Q: The target is a FABP family protein from Actinomycetota, possibly one domain of it: MAFEKCSPELIMKRLEGVWHGQGGGSYPEIGEFDFLENIEFKRSPKGFMRYSQSTTSLQGSPMHQELGYMRVDEHSGSLELLIVQPTGIAEVLVGEVMRDGEDFRFELNSNAVATSPSAKEVTRTGRYYYLENGALSYQLHMEAVGEEYQLHLEASLVRSEGN

The starting nanobody, with residues numbered sequentially, is: QVKLEESGGGLVQAGRSLRLSCAASEHFGYFSLSGWFRQAPGKERESVAVIYPSPSDTSYADSVKGRFTISRDNAKKTLYLQMNSLKPEDTAVYYCAAIEFWSRYADSWGQGTQVTVSS

A: All structures and binding effects here are computed estimates, and confirming them would take experiments.

Q: The first candidate changes the binder's aspartate 57 to methionine, phenylalanine 101 to tyrosine and arginine 104 to phenylalanine. What do the old residues touch?

A: Asp57 hydrogen-bonds to the target's Ser57 and Ser61, Phe101 rests against its Tyr27, Phe33 and Met63, and Arg104 hydrogen-bonds to its Gln150. The candidate comes out behind in the prediction, with no reliable placement. Losing polar contacts may hurt, but no single edit can be blamed.

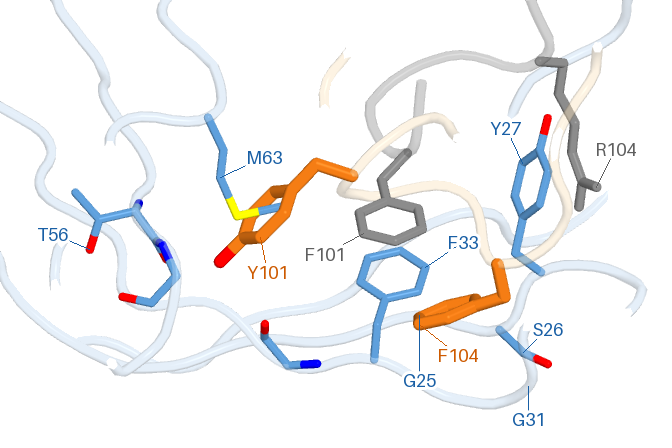
Arginine 104 to phenylalanine and phenylalanine 101 to tyrosine, overlaid on the earlier pose near target Tyr27, Phe33 and Met63, with old side chains gray, new ones orange and target residues blue. Only one of the repeated predictions is pictured each time, with dashes for its possible hydrogen bonds; only those that persist from model to model count as bonds in the text.

Q: What about serine 32 to tryptophan, in CDR1?

A: Ser32 only grazes the target's Met63. The edit is predicted to be harmless but no improvement, and the parent sequence stays. The indole's position is uncertain.

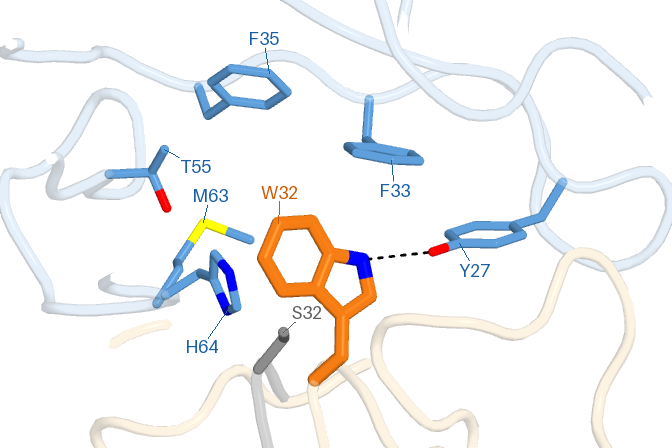
Serine 32 to tryptophan, with target Phe33, Met63 and His64.

Q: And serine 32 to threonine, aspartate 57 to glycine, isoleucine 99 to valine and phenylalanine 101 to valine?

A: Besides the contacts described at 32, 57 and 101, Ile99 leans on the target's Tyr27 and Ile30. The predicted effect is negative, and no dependable pose emerges. Shrinking several contact residues together may remove too much interface.

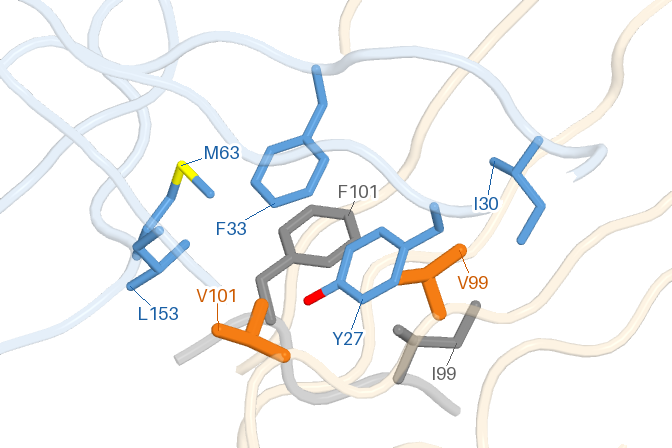
Phenylalanine 101 to valine and isoleucine 99 to valine, with target Tyr27, Ile30 and Phe33.

Q: Take serine 32 to isoleucine, serine 103 to proline and aspartate 107 to asparagine.

A: Ser32 lies near the target's Met63, Ser103 brushes its Tyr27, Met142 and His152, and Asp107 hydrogen-bonds to Tyr27. The set is predicted to diminish binding. Proline might strain CDR3, but the pose is too uncertain to say.

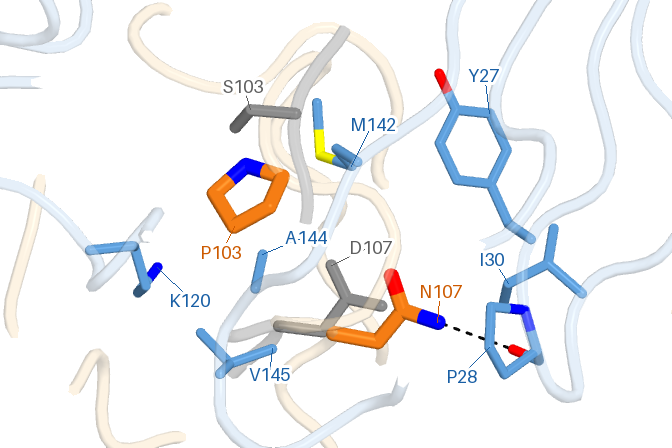
Serine 103 to proline and aspartate 107 to asparagine, with target Tyr27 and Met142.

Q: How does serine 103 to alanine fare alone?

A: It removes the hydroxyl beside the target's Tyr27, Met142 and His152. This comes out ahead in the prediction and becomes the parent sequence. Ala103 still touches them lightly, along with target Lys120. The contacts explain little, though a nonpolar group may suit this neighborhood.

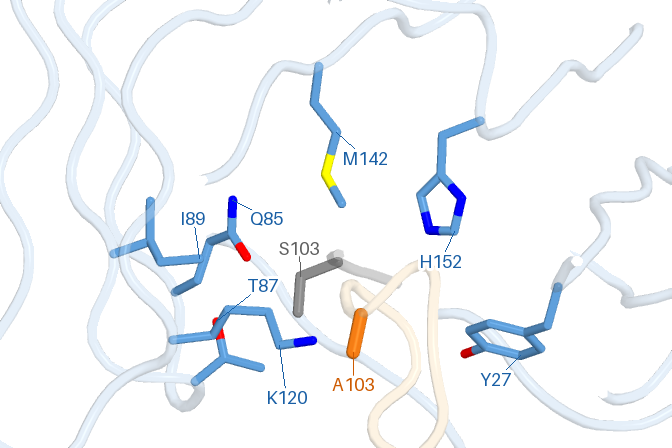
Serine 103 to alanine, with target Tyr27, Lys120, Met142 and His152.

Q: What about phenylalanine 101 to tyrosine by itself?

A: The ring now sits among the target's Phe33, Phe35, Thr55, Met63, His64 and Leu153. The edit is predicted to be harmful. No trustworthy pose results, but a hydroxyl plausibly fits poorly in this largely hydrophobic pocket.

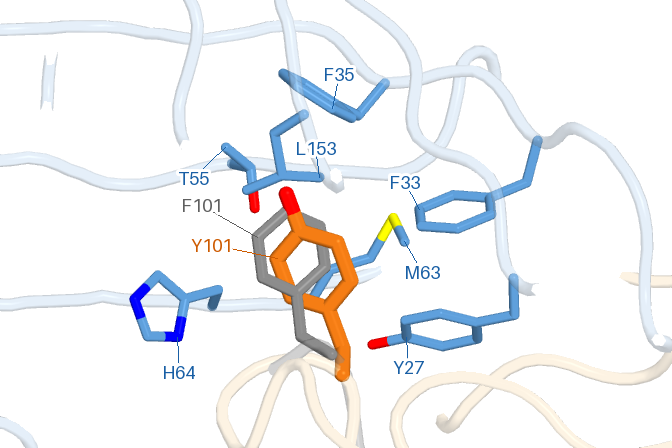
Phenylalanine 101 to tyrosine, with target Phe33, Phe35, Met63 and Leu153.

Q: Suppose CDR3 takes phenylalanine 101 to valine, alanine 103 to isoleucine and tyrosine 105 to glycine.

A: Phe101 occupies that pocket, Ala103 makes glancing contacts, and Tyr105 lies against the target's Pro28, Glu29 and Glu147. The predicted effect is positive, and all three edits carry forward.

Val101 keeps contact with the target's Phe33, while binder Trp102 gains Phe35 and Thr55, formerly the phenylalanine's neighbors. Ile103 reaches the target's Thr87, Val122 and Met142, Gly105 touches little, and binder Arg45 forms a salt bridge with target Glu29. The loop probably fits better overall, though the credit cannot be divided.

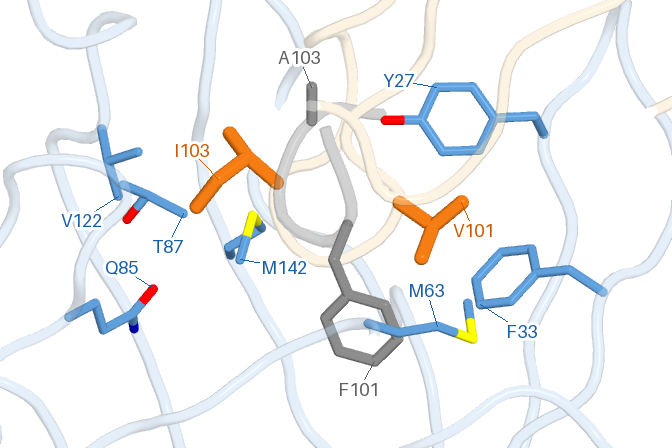
Phenylalanine 101 to valine and alanine 103 to isoleucine, with target Phe33, Thr87, Val122 and Met142.

Q: Next are proline 53 to threonine, serine 54 to asparagine and aspartate 107 to valine.

A: In CDR2, Pro53 rests on the target's Pro62 and Ser54 hydrogen-bonds to its Ser61, while Asp107 in CDR3 touches its Tyr27. These edits are predicted to boost binding and join the parent sequence. Thr53 adds a hydrogen bond to Pro62's backbone, which proline cannot donate, and that may help. Asn54 keeps a backbone bond to Ser61, Val107 has no lasting contact, and the Arg45 salt bridge drops out.

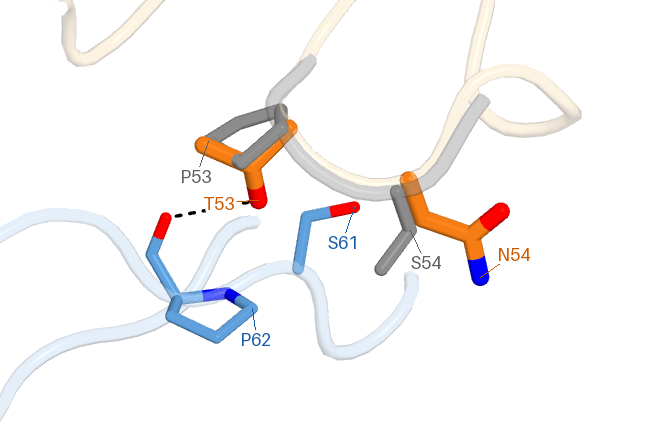
Proline 53 to threonine and serine 54 to asparagine, with target Ser61 and Pro62.

Q: How about glutamate 100 to leucine, arginine 104 to lysine and serine 108 to proline?

A: Glu100 touches the target's Thr87 and bonds through its backbone to Tyr27. Arg104 hydrogen-bonds to the target's Ser26, Gln150 and His152, and Ser108 skims its Lys120. In the prediction, this candidate comes out behind. Leu100 and Lys104 lose those hydrogen bonds and Pro108 makes no stable contact, so the loop may be less well anchored.

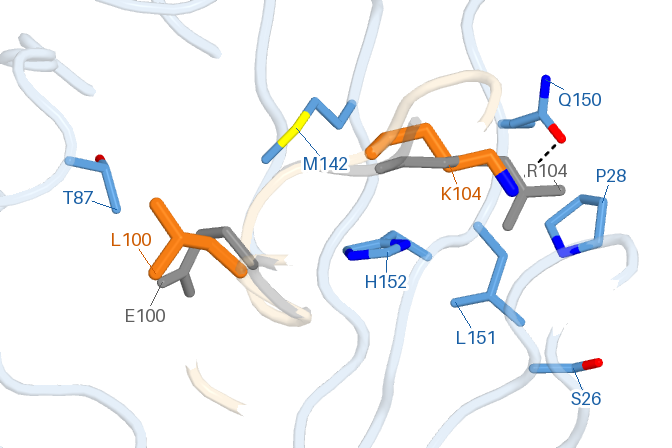
Arginine 104 to lysine and glutamate 100 to leucine, with target Thr87, Gln150 and His152.

Q: What does aspartate 57 to isoleucine do alone?

A: Asp57 hydrogen-bonds to the target's Ser57 and Ser61 and touches its Gln59. The predicted effect is strongly negative. Ile57 still contacts Gln59 and Ser61, but a hydrocarbon cannot accept bonds from serine hydroxyls, which likely explains the loss.

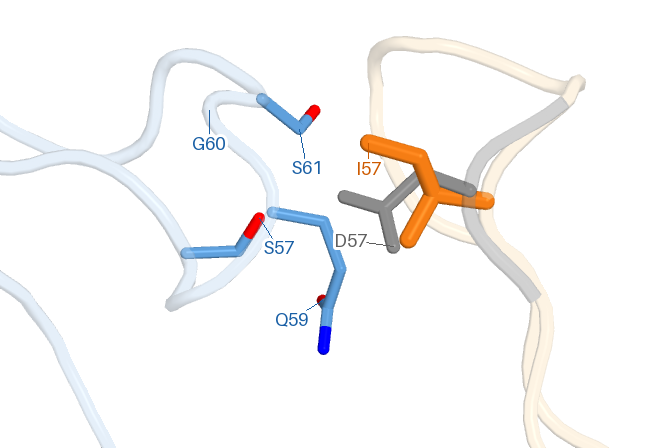
Aspartate 57 to isoleucine, with target Ser57, Gln59 and Ser61.

Q: And arginine 104 to proline?

A: Besides its hydrogen bonds, Arg104 lies along the target's Pro28 and Met142. The swap is predicted to be harmless, with no real gain, so it is not kept. Pro104 nestles against the target's Met142, Glu147 and His152, while binder Trp102 loses bonds to Glu66 and His152. Compact packing and a stiffer loop may offset the lost bonds.

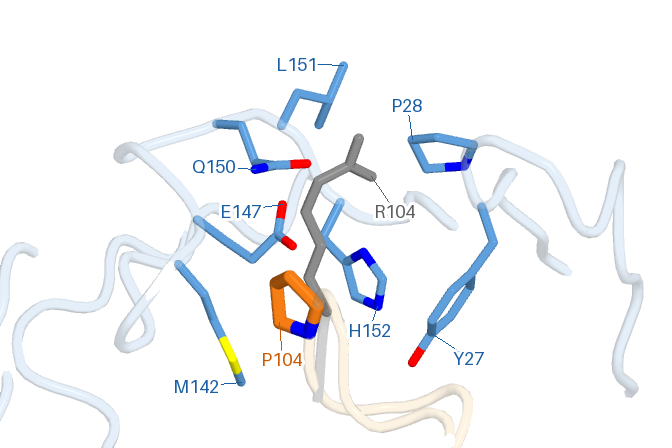
Arginine 104 to proline, with target Met142, Glu147 and His152.

Q: Consider tyrosine 52 to aspartate, asparagine 54 to histidine, aspartate 57 to serine and isoleucine 99 to leucine.

A: Tyr52 covers the target's Ser57, Ser61 and Met63, Asn54 and Asp57 bond to the same loop, and Ile99 meets target Tyr27 and Ile30. The combination is predicted to diminish binding sharply. No credible pose remains, perhaps because CDR2 loses both its aromatic cover and Asp57.

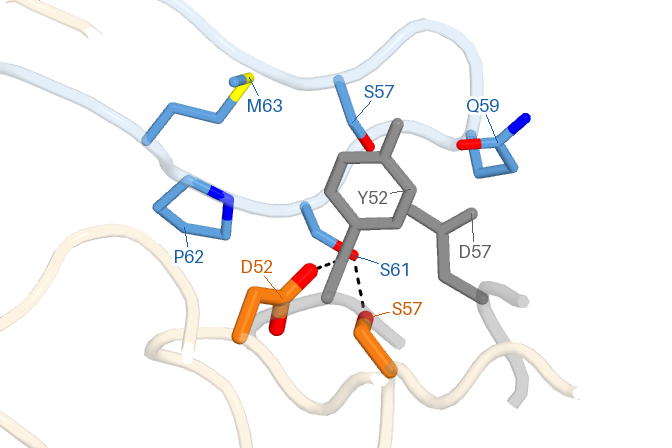
Tyrosine 52 to aspartate and aspartate 57 to serine, with target Ser57, Ser61 and Met63.

Q: What of aspartate 57 to glutamate, arginine 104 to glycine, valine 107 to methionine and serine 108 to leucine?

A: Asp57 holds the target's serines and Arg104 its Gln150 and His152, while Val107 and Ser108 touch little. This comes out far behind in the prediction. Glu57 preserves the serine bonds, Met107 reaches target Ile30, and Leu108 finds no partner. Gly104 retains only faint contacts, and Trp102 loses its bonds to target Glu66 and His152. Proline also costs those bonds without harm, so a floppier CDR3 is a likelier, though unproven, cause.

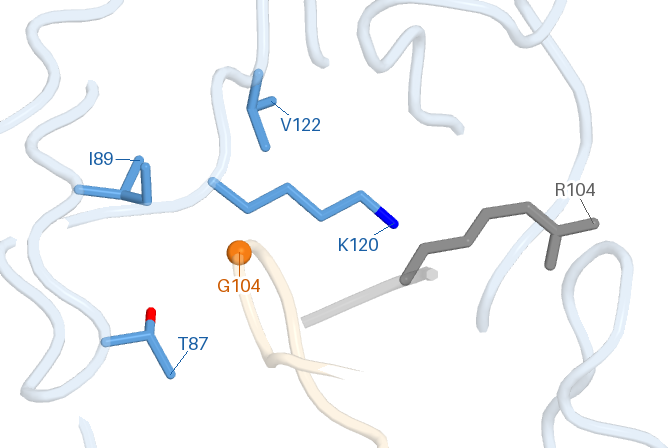
Arginine 104 to glycine, with the old binder overlaid on the new pose near target Thr87, Ile89, Lys120 and Val122.

Q: Another candidate has tyrosine 52 to asparagine, aspartate 57 to asparagine, glutamate 100 to aspartate and arginine 104 to lysine.

A: Tyr52 and Asp57 grip the target's loop around Ser57, Glu100 touches its Tyr27 and Thr87, and Arg104 its Gln150 and His152. Together the edits are predicted to be very harmful, leaving the pose unresolved. Even mostly conservative swaps may add up when they disturb both CDR2 and CDR3.

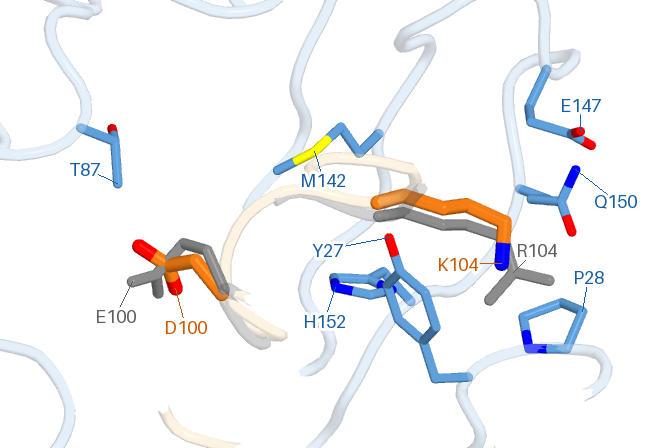
Arginine 104 to lysine and glutamate 100 to aspartate, with target Tyr27, Thr87 and Gln150.

Q: And aspartate 57 to histidine, tryptophan 102 to tyrosine, isoleucine 103 to serine and arginine 104 to tyrosine?

A: Trp102 sits among the target's Phe35, Leu140 and Leu153 and hydrogen-bonds to its His64 and Glu66. Ile103 meets its Val122 and Met142, and Asp57 and Arg104 bond as before. The predicted effect is heavily negative, with no convincing pose. Lost hydrophobic bulk may contribute, but the other edits could suffice.

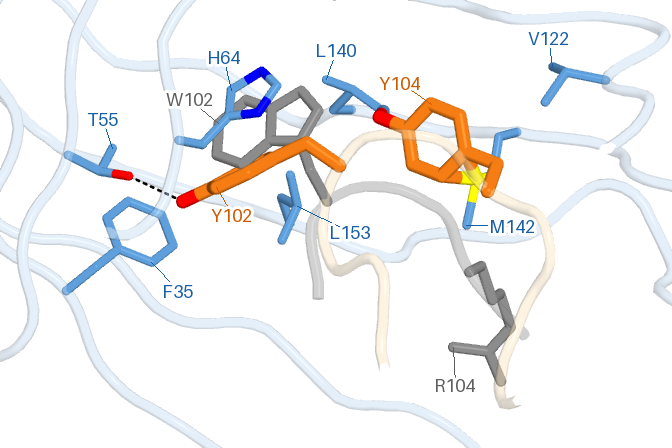
Tryptophan 102 to tyrosine and arginine 104 to tyrosine, with target Phe35, His64, Leu140 and Met142.

Q: What happens with only arginine 104 to tyrosine?

A: Arg104 starts beside the target's Met142, Gln150 and His152. The edit is predicted to diminish binding greatly. The binder shifts, Tyr104 lands on the target's Ile89 and Val122, and binder Glu100 loses its hold on Tyr27 and Thr87. Since proline is tolerated, the bulky ring is a likelier problem than the missing charge.

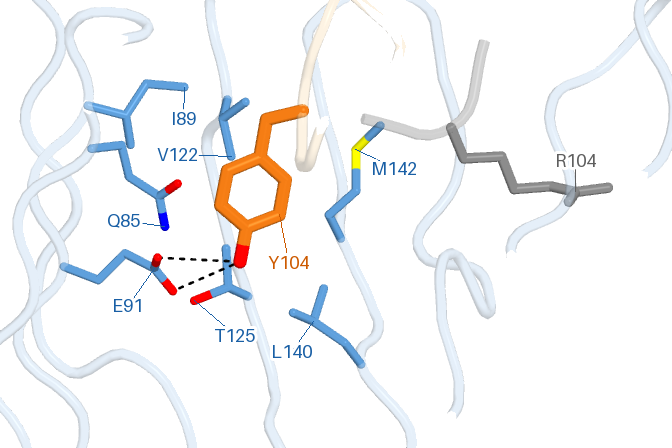
Arginine 104 to tyrosine, with the old binder overlaid on the new pose near target Ile89, Val122 and Met142.

Q: How about phenylalanine 31 to tyrosine, arginine 104 to proline and alanine 106 to glycine?

A: Phe31 has no persistent contact, Arg104 has its usual partners, and Ala106 touches the target's Lys120. The predicted effect is neutral, so the parent sequence stands. Tyr31 remains unengaged, Pro104 again meets the target's Met142, Glu147 and His152, and Gly106 brushes its Tyr27. Gains and losses seem to cancel.

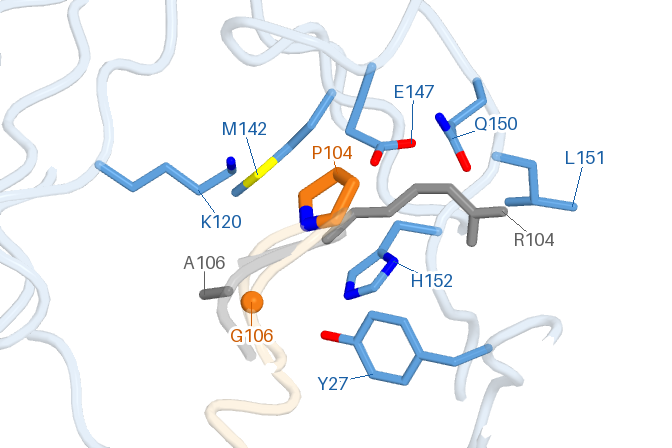
Arginine 104 to proline and alanine 106 to glycine, with target Tyr27, Met142 and Glu147.

Q: And serine 32 to aspartate, leucine 33 to phenylalanine, arginine 104 to proline and alanine 106 to glycine?

A: Ser32 grazes the target's Met63, Leu33 makes no regular contact, and Arg104 and Ala106 sit as just described. This candidate comes out ahead in the prediction and is kept. Asp32 presses on Met63, and the binder's new Phe33 meets the target's Ile30 and Phe33. Pro104 contacts target Ala144, Gly106 bonds through its backbone to Tyr27, and Val107 settles onto Tyr27 and Ile30. The previous candidate shares the CDR3 edits without gaining, so the CDR1 pair probably matters, perhaps by extending the hydrophobic contact.

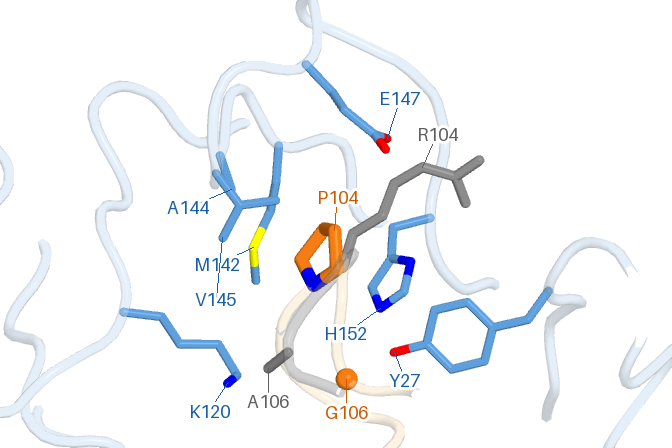
Arginine 104 to proline and alanine 106 to glycine, with target Tyr27, Met142, Ala144 and His152.

Q: Which design is best overall?

A: That last candidate, which comes out far ahead of the start in the prediction and has a confidently modelled interface: QVKLEESGGGLVQAGRSLRLSCAASEHFGYFDFSGWFRQAPGKERESVAVIYTNPSDTSYADSVKGRFTISRDNAKKTLYLQMNSLKPEDTAVYYCAAIEVWIPGGVSWGQGTQVTVSS

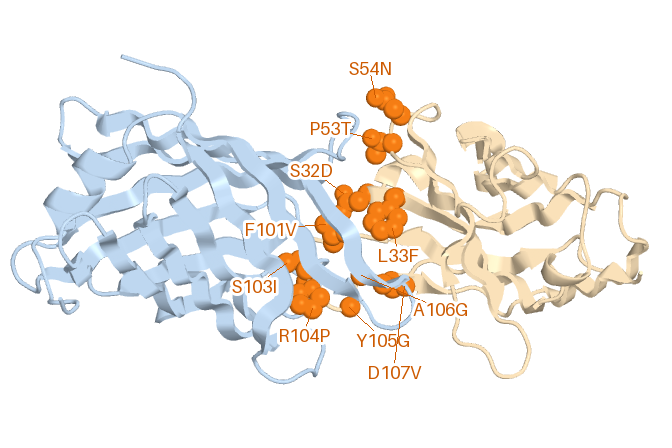
The final complex, with the target pale blue, the binder pale orange and side chains that differ from the start as orange spheres.

Q: What does this target want from a binder?

A: The predictions favor a hydrophobic CDR3 held by backbone hydrogen bonds to the target's Tyr27 and His152. Val101 meets the target's Phe33 and Met63, Trp102 lies among its Phe35, Leu140 and Leu153 while bonding to His64 and Glu66, and Ile103 covers its Val122 and Met142. Position 104 accepts arginine or compact proline.

Around the target's Ile30, they favor nonpolar side chains: the binder's Phe33, Phe37, Ile99, Val107 and Trp109. Binder Arg45 pairs with the neighboring Glu29. The target's loop from Ser57 to Pro62 suits polar partners, especially Asp57, supported by Thr53, Asn54 and the ring of Tyr52.

The clearest things to avoid, each predicted to be harmful alone, are isoleucine at 57 and tyrosine at 101 or 104. Replacing Tyr52 or Trp102 also looks risky, though that evidence comes only from combined edits.